Improving a minibinder against an Acidobacteriota toxin

The target was a toxin from Acidobacteriota, possibly a single domain of a larger protein. Its binding site was a mostly helical surface next to the N-terminal segment, mixing hydrophobic side chains with several acidic ones.

Target sequence: MAKYIITAQAEKDIDEILIYIATDNLDAALVFNNRLTDLFEMLADNTQAGRERPELKEELRSFPEDNYLIFYRLWGGKVAIVRVLYAARDLDELFA

Starting binder, a 75-residue miniprotein: NNEEEEDEGESDYERIKREIQEAKKREKYYDWEKKEMLQRLLIIAEGLRKGMSTSEILEELEKFYEEARKARAAQ

The two are predicted to dock like this:
């Protein structure tokens, strides 16, 4: 059984990041991919680890990784990864 | 000469491809999310090796996701 799910938008977020990194260094992209996988498993096991973000959306949490923020929420008892965004980005427009 | 392909002279792409295949076997990744994350990196690496643009690589990934959703829905 899957411990977490990744939404379609989060999949696209991750793809764009991985392509960006891999264009520069394929080994770095592999390392980042592995770190994301480990992080998602940790969040699935520790659902309250992330900071609550009610100013953006109800039940949304965020957790930092390098220059990115992982946004997730609980859905059907599982963690759903909803976005992976560059941390300095203007978030209000994305969750309006 | 042309026996087993040895490691010497192996490109970064070929090494990464092998590492991903070994990780799938060693870790016994059975859930779809982990397998999908490893497969997407392989698709990206192959696209970059072929000189594909970002848009072209994203199209290949979209095809992969369609197949993955179809496989999950068939359960």
């Amino acid at each position: 059984m899957a411990k977490y799910i990744i939404t379609a938008q989060a999949e696209k977020d991750i793809d764009e990041i991985l392509i960006y990194i891999a264009t520069d260094n394929l080994d770095a992209a592999l390392v980042f991919n592995n770190r994301l996988t480990d992080l998602f498993e940790m969040l699935a096991d520790n659902t309250q680890a992330g900071r609550e973000r009610p100013e953006l959306k109800e039940e949304l949490r965020s957790f930092p990784e390098d220059n990115y923020l992982i946004f997730y929420r609980l859905w059907g008892g599982k963690v759903a990864i909803v976005r992976v965004l560059y941390a300095a980005r203007d978030l209000d427009e994305l969750f309006a | 000469n042309n026996e087993e392909e040895e490691d010497e002279g192996e490109s970064d792409y070929e090494r990464i491809k092998r590492e991903i295949q070994e990780a799938k076997k060693r870790e016994k990744y059975y859930d779809w999310e982990k397998k999908e994350m490893l497969q997407r990196l392989l698709i990206i690496a192959e696209g970059l090796r072929k000189g594909m643009s970002t848009s072209e690589i994203l199209e290949e990934l979209e095809k992969f996701y369609e197949e993955a959703r179809k496989a999950r829905a068939a359960q």

Every structure and change in binding described here was a prediction, at best a plausible estimate, and none was measured.

The starting binder used mainly its third helix, laying Met37, Leu41, Ile44 and Leu48 against target residues including Leu18, Ile19, Ala22, Leu30 and Phe40. Its second helix reached the target's Leu26 and Asp27, and its fourth reached Glu11, Asp15 and Ile19. All mutations were in the binder, and each design was built from and compared with the best so far, called the reference.

The first design changed isoleucine 16 to leucine, arginine 40 to tyrosine and isoleucine 44 to alanine, and was a poorer predicted binder. Ile16 had touched the target's Leu26 and Leu30, Arg40 had formed a salt bridge with Asp15, and Ile44 had covered Leu18 and Ile19. The mutant could not be placed reliably. Losing both a charge pair and hydrophobic bulk may have been responsible.

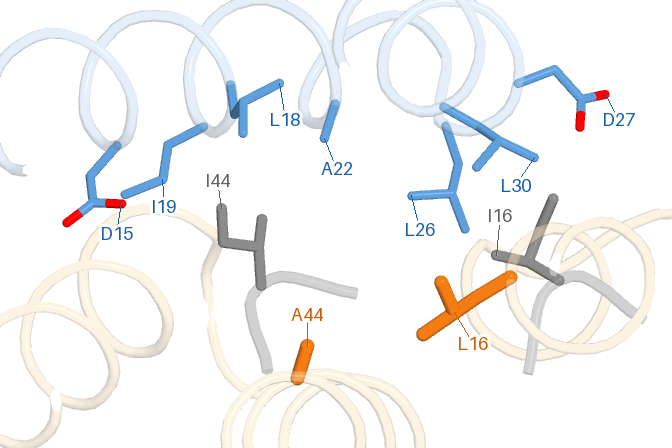
Isoleucine 16 to leucine and isoleucine 44 to alanine, overlaid on the earlier pose near target Leu18, Ile19, Leu26 and Leu30, with old side chains gray, new ones orange and target residues blue. The close-ups each come from a single predicted structure, whose polar contacts are dashed; the discussion ignores those that don't recur across predictions.

With arginine 40 to alanine and leucine 41 to arginine, predicted affinity fell. No dependable binding mode emerged. Alanine could not pair with the target's Asp15, and the new arginine put a charge where Leu41 had met the nonpolar Ala29 and Leu30. Either could have hurt.

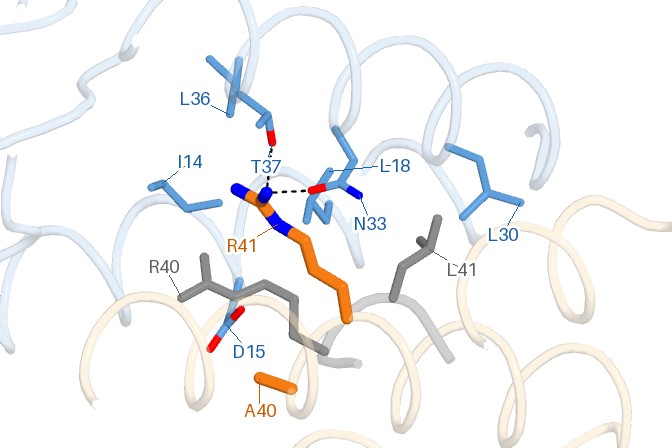
Leucine 41 to arginine and arginine 40 to alanine, near target Asp15, Leu18 and Leu30.

Aspartate 12 to glycine gave a better predicted binder, which became the reference. The aspartate had only grazed the target's Leu26, whereas the glycine backbone hydrogen bonded to Asp27. Removing a negative side chain probably let the second helix approach that acid. The binder's Glu19 also gained a hydrogen bond to target Asn34, although its Lys34 lost a salt bridge with target Glu41.

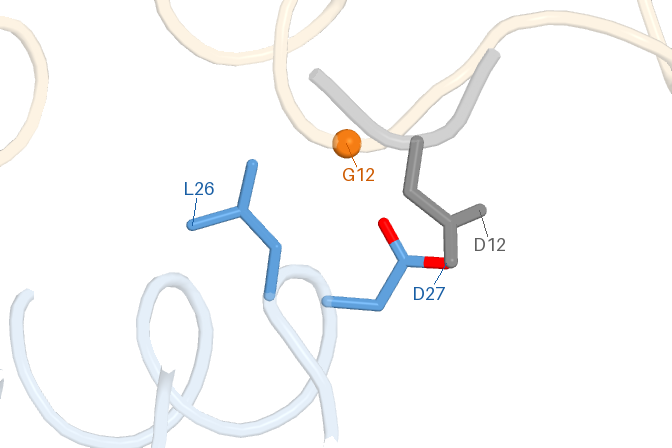
Aspartate 12 to glycine beside target Leu26 and Asp27, with the old binder overlaid on the new pose.

Predicted affinity rose again with aspartate 31 to asparagine and glutamate 33 to leucine, and both were kept. Position 31 had no lasting contact in either form. Leu33 lay against the target's Tyr4, as the glutamate had, but plausibly suited the aromatic ring better. Nearby, the binder's Tyr29 gained a hydrogen bond to the Tyr4 backbone and its Arg26 paired with target Asp45, while its Arg15 let go of Asp27.

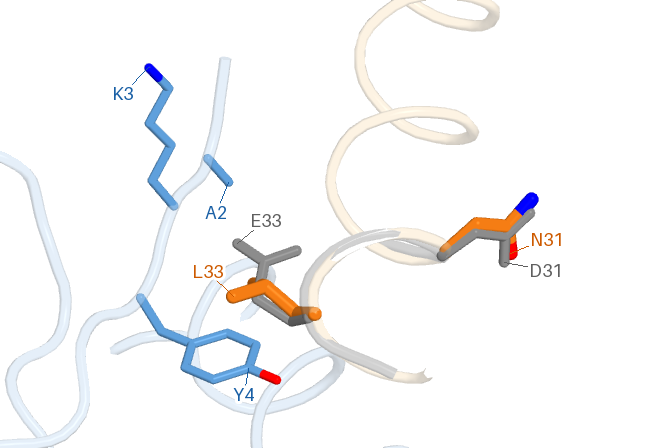
Glutamate 33 to leucine and aspartate 31 to asparagine, near target Ala2, Lys3 and Tyr4.

A design combining tyrosine 29 to tryptophan, isoleucine 44 to phenylalanine and arginine 69 to histidine was predicted to bind far more weakly. Its position on the target was uncertain. Tyr29 had held the target's N-terminal segment, Ile44 had sat on Leu18 and Ile19, and Arg69 had only brushed Glu11. Either larger ring may have fitted badly.

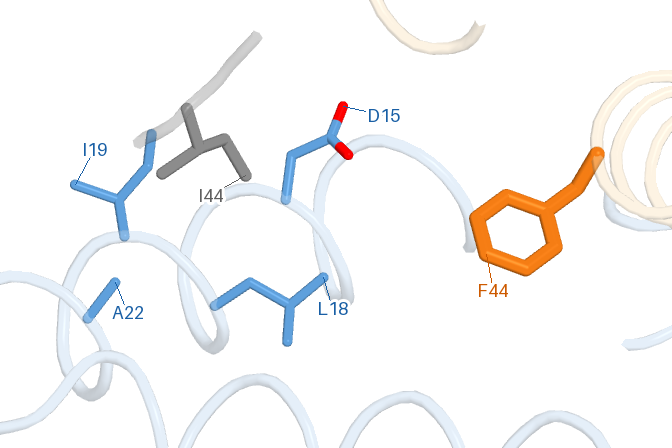
Isoleucine 44 to phenylalanine, overlaid on the earlier pose near target Leu18, Ile19 and Ala22.

Isoleucine 16 to valine with tyrosine 65 to arginine raised predicted affinity, making a new reference. Position 16 was by now away from the target and remained so. Tyr65 had hydrogen bonded to the target's Asp15, but Arg65 formed salt bridges with both Glu11 and Asp15. Its positive charge between neighboring acids was the likelier source of the gain.

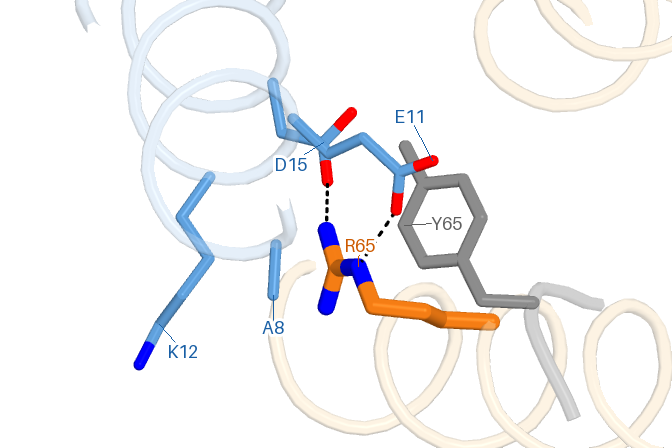
Tyrosine 65 to arginine, facing target Glu11 and Asp15.

Next came tyrosine 30 to glycine, leucine 33 to valine and alanine 45 to isoleucine, which together were predicted to bind more tightly and were carried forward. Gly30 gave up the tyrosine's contacts with the target's Ala2, Tyr4 and Glu41. Val33, however, reached Ile6 as well as Tyr4, and Ile45 offered Leu26 more hydrophobic surface than alanine had. The binder's Tyr13 and Val16 also settled on Leu26, and its Arg15 regained Asp27. The gain may have reflected this overall repositioning.

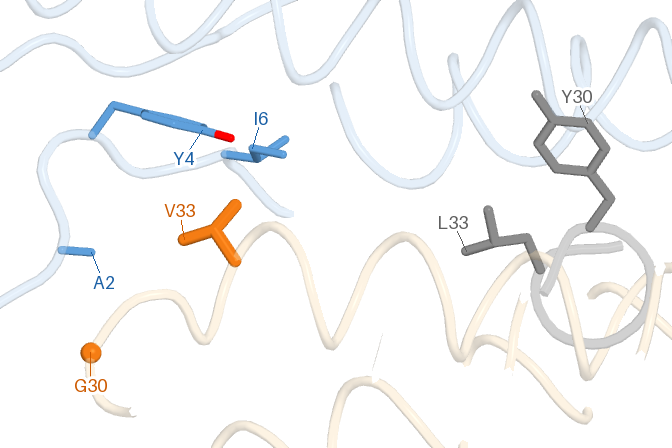
Tyrosine 30 to glycine and leucine 33 to valine near target Ala2, Tyr4 and Ile6, with the old binder overlaid on the new pose.

Tryptophan 32 to valine left predicted affinity essentially unchanged and was not adopted. Neither side chain touched the target consistently, so the large ring seemed to contribute little.

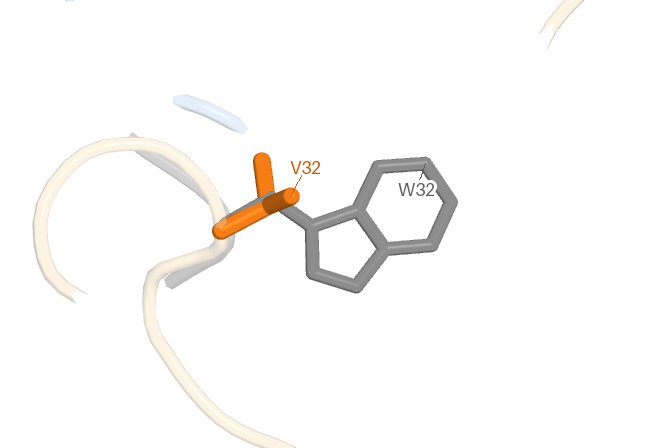
Tryptophan 32 to valine, with no target residue near enough to be drawn.

The pairing of glutamate 19 to aspartate and threonine 54 to arginine made a poorer predicted binder. Arg54 kept the threonine's contact with the target's Ile19 and added a salt bridge with Glu16. The shorter Asp19 escaped a like charge at target Asp27 but no longer reached Leu30, and the binder's Tyr13 and Val16 left Leu26. Better charge pairing apparently did not repay the lost packing.

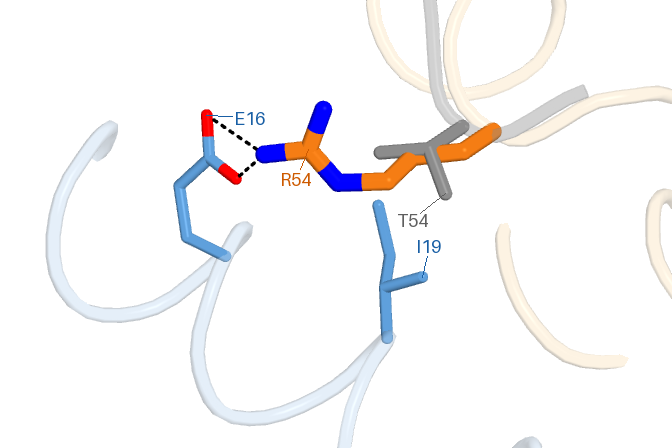
Threonine 54 to arginine, next to target Glu16 and Ile19.

Predicted affinity dropped sharply with arginine 15 to lysine, valine 33 to isoleucine and leucine 41 to proline. Lys15 did not retain the salt bridge with the target's Asp27, though Ile33 added a contact with Ile5. Pro41 still touched target Leu30 and Asn33 but lost Leu18 and Ala29. Proline also lacks the backbone NH that a helix needs, making it a strong suspect.

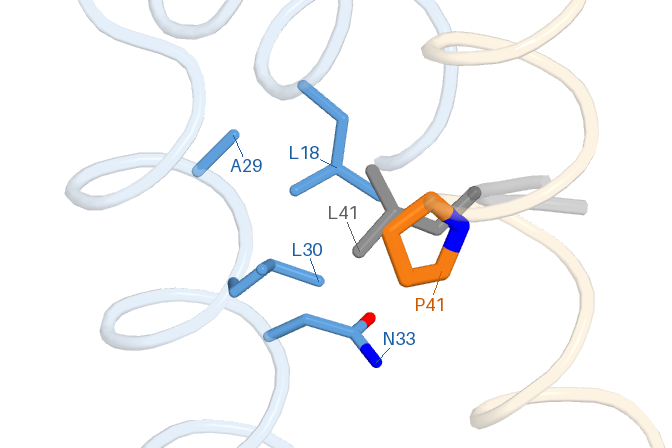
Leucine 41 to proline, among target Leu18, Ala29, Leu30 and Asn33.

Valine 33 to phenylalanine with leucine 61 to glutamate produced a much poorer predicted binder. No convincing complex was found. Val33 had fitted against the target's Tyr4 and Ile6, where a ring may have been too large. Leu61 had rested on target Asp15, so glutamate there risked repulsion.

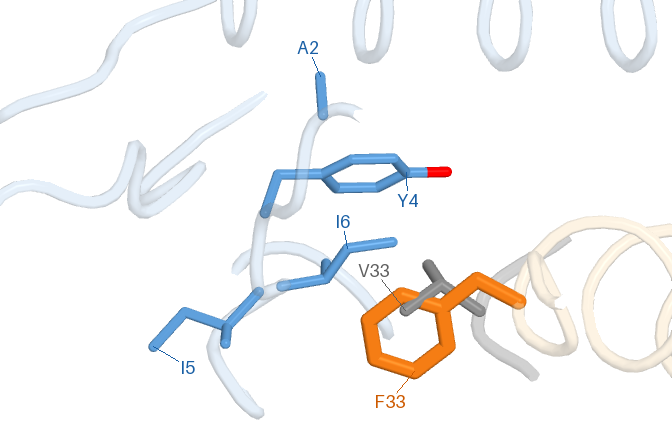
Valine 33 to phenylalanine, near target Tyr4, Ile5 and Ile6.

Changing glycine 30 to phenylalanine and arginine 40 to methionine also lowered predicted affinity greatly. The binder again had no clear placement. Gly30 had only skimmed the target's Met1 and Ala2, while Arg40 had been bridging Glu11 and Asp15. Because position 30 had earlier accommodated tyrosine, the missing charge seemed the likelier cause.

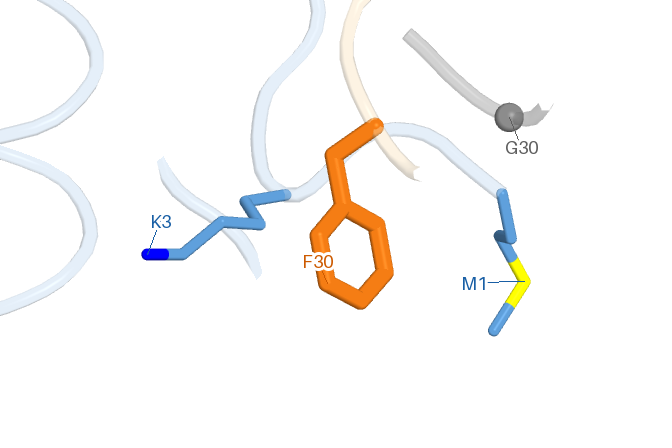
Glycine 30 to phenylalanine, near target Met1 and Lys3.

The design with glutamate 3 to alanine and arginine 65 to glycine was predicted to bind more weakly. Position 3 stayed clear of the target. Gly65 lost the arginine's packing on target Ala8 and its salt bridges with Glu11 and Asp15, which probably explained the decline.

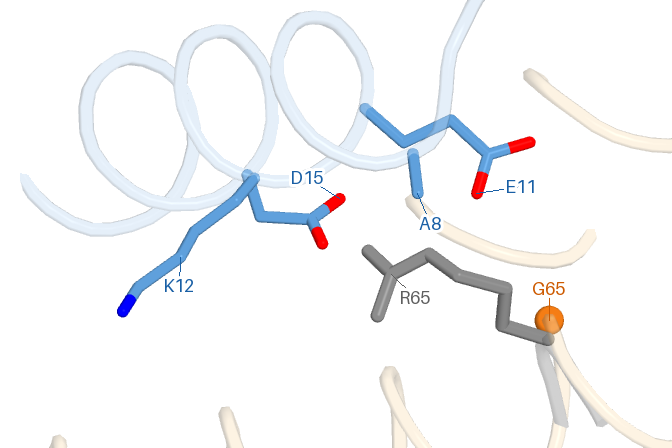
Arginine 65 to glycine, opposite target Ala8, Glu11 and Asp15.

Isoleucine 45 to phenylalanine together with threonine 54 to leucine reduced predicted affinity. Phe45 spread beyond the target's Leu26 to Ala22 and Ala29, and Leu54 stayed on Ile19, but the binder's Val16 lost Leu26. The ring may have crowded its neighbor, though the contacts gave no clear explanation.

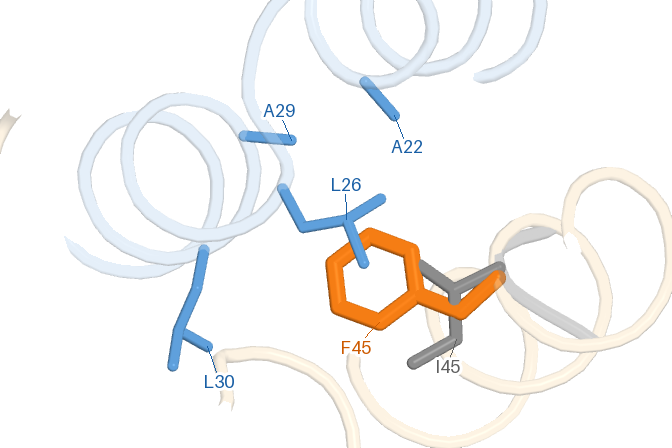
Isoleucine 45 to phenylalanine, near target Ala22, Leu26 and Ala29.

Leucine 38 to tyrosine and glutamate 62 to aspartate yielded a better predicted binder, and this became the reference. Leu38 had made only glancing contact with the target's Leu30, Asn33 and Asn34, whereas Tyr38 hydrogen bonded to Asn34. Asp62 came lightly against target Lys12, which the glutamate had not steadily reached, and the binder's Lys34 paired with target Glu41. A long side chain with a polar tip plausibly suited this asparagine-lined edge.

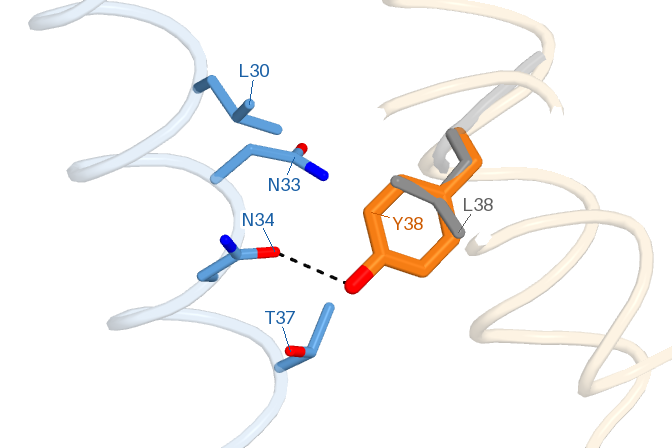
Leucine 38 to tyrosine, beside target Leu30, Asn33 and Asn34.

When arginine 65 to methionine was tried alone, predicted affinity fell. Methionine still lay on the target's Glu11 but lost Ala8 and could not form salt bridges with Glu11 or Asp15. A long side chain was apparently insufficient without the charge.

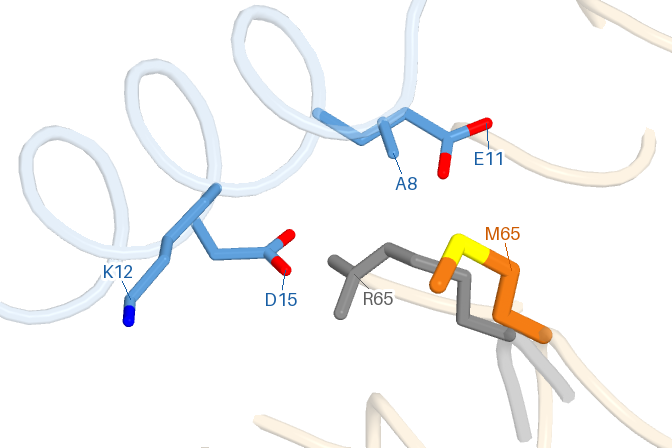
Arginine 65 to methionine, facing target Ala8, Glu11 and Asp15.

Leucine 48 to lysine was about neutral for predicted affinity, so the reference stood. Leucine had packed against the target's Ala22, while lysine leaned on Thr23 and hydrogen bonded to it. This rim position seemed to accept either kind of contact.

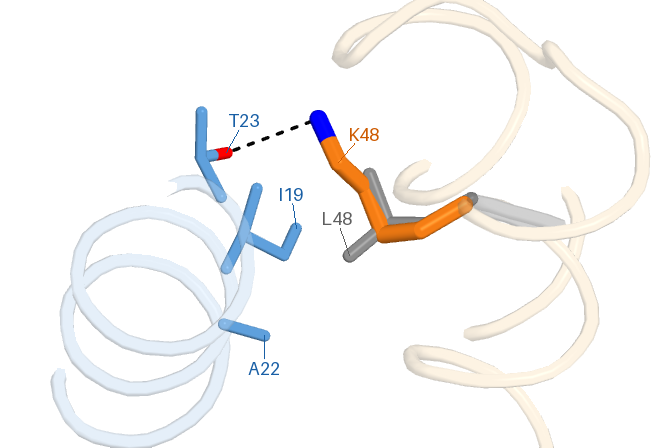
Leucine 48 to lysine, near target Ala22 and Thr23.

With glutamate 36 to tyrosine and tyrosine 38 to glutamate, the binder was predicted to bind more weakly. Tyr36 replaced a like-charge encounter with the target's Glu11 by a hydrogen bond. Glu38, however, lost the bond to Asn34, and the binder's Lys34 switched from target Glu41 to Asp38. These losses may have outweighed the relief at Glu11.

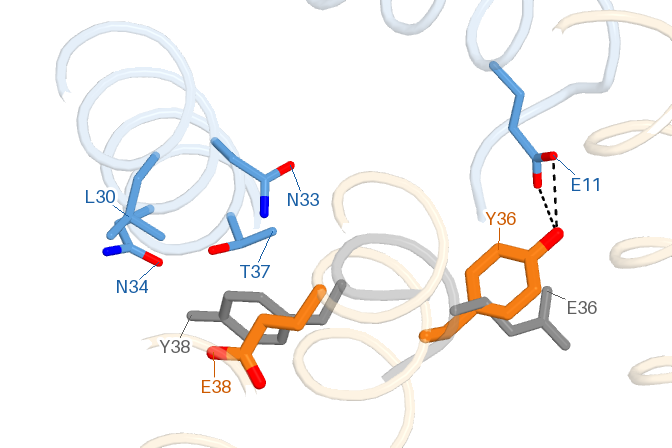
Tyrosine 38 to glutamate and glutamate 36 to tyrosine, near target Glu11, Asn33 and Asn34.

The best design overall was the one that introduced Tyr38 and Asp62, on top of Gly12, Val16, Gly30, Asn31, Val33, Ile45 and Arg65. It was a far better predicted binder than the start, with a confidently modelled interface.

Final sequence: NNEEEEDEGESGYERVKREIQEAKKREKYGNWVKKEMYQRLLIIIEGLRKGMSTSEILEELDKFREEARKARAAQ

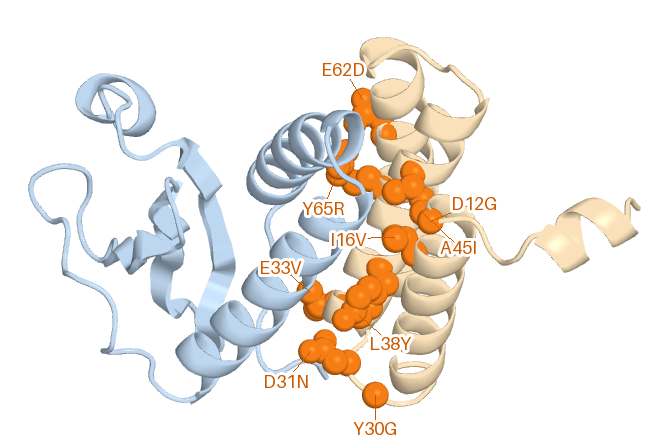
The whole final complex, with the target pale blue, the binder pale orange and side chains that differ from the start as orange spheres.

For this target, the predictions favored a hydrophobic center of medium-sized side chains. Binder Met37, Leu41, Ile44 and Ile45 covered the target surface formed by Leu18, Ile19, Leu26, Leu30 and Phe40, with Val16 also on Leu26 and Val33 on Tyr4 and Ile6. Around this center they favored positive charge: binder Arg40 and Arg65 facing target Glu11 and Asp15, binder Arg15 facing Asp27, and binder Lys34 facing Glu41. Glycine at binder position 12 and tyrosine at 38 suited the edges, while positions 32 and 48 tolerated substitution.

The predictions argued against removing the charge at binder position 40 or 65, placing acids near the target's acids, putting proline or arginine at 41, shrinking 44, and using phenylalanine at 33, 44 or 45. Most of these were tested alongside other mutations, so the firmest lessons were the isolated ones, glycine at 12 and arginine at 65.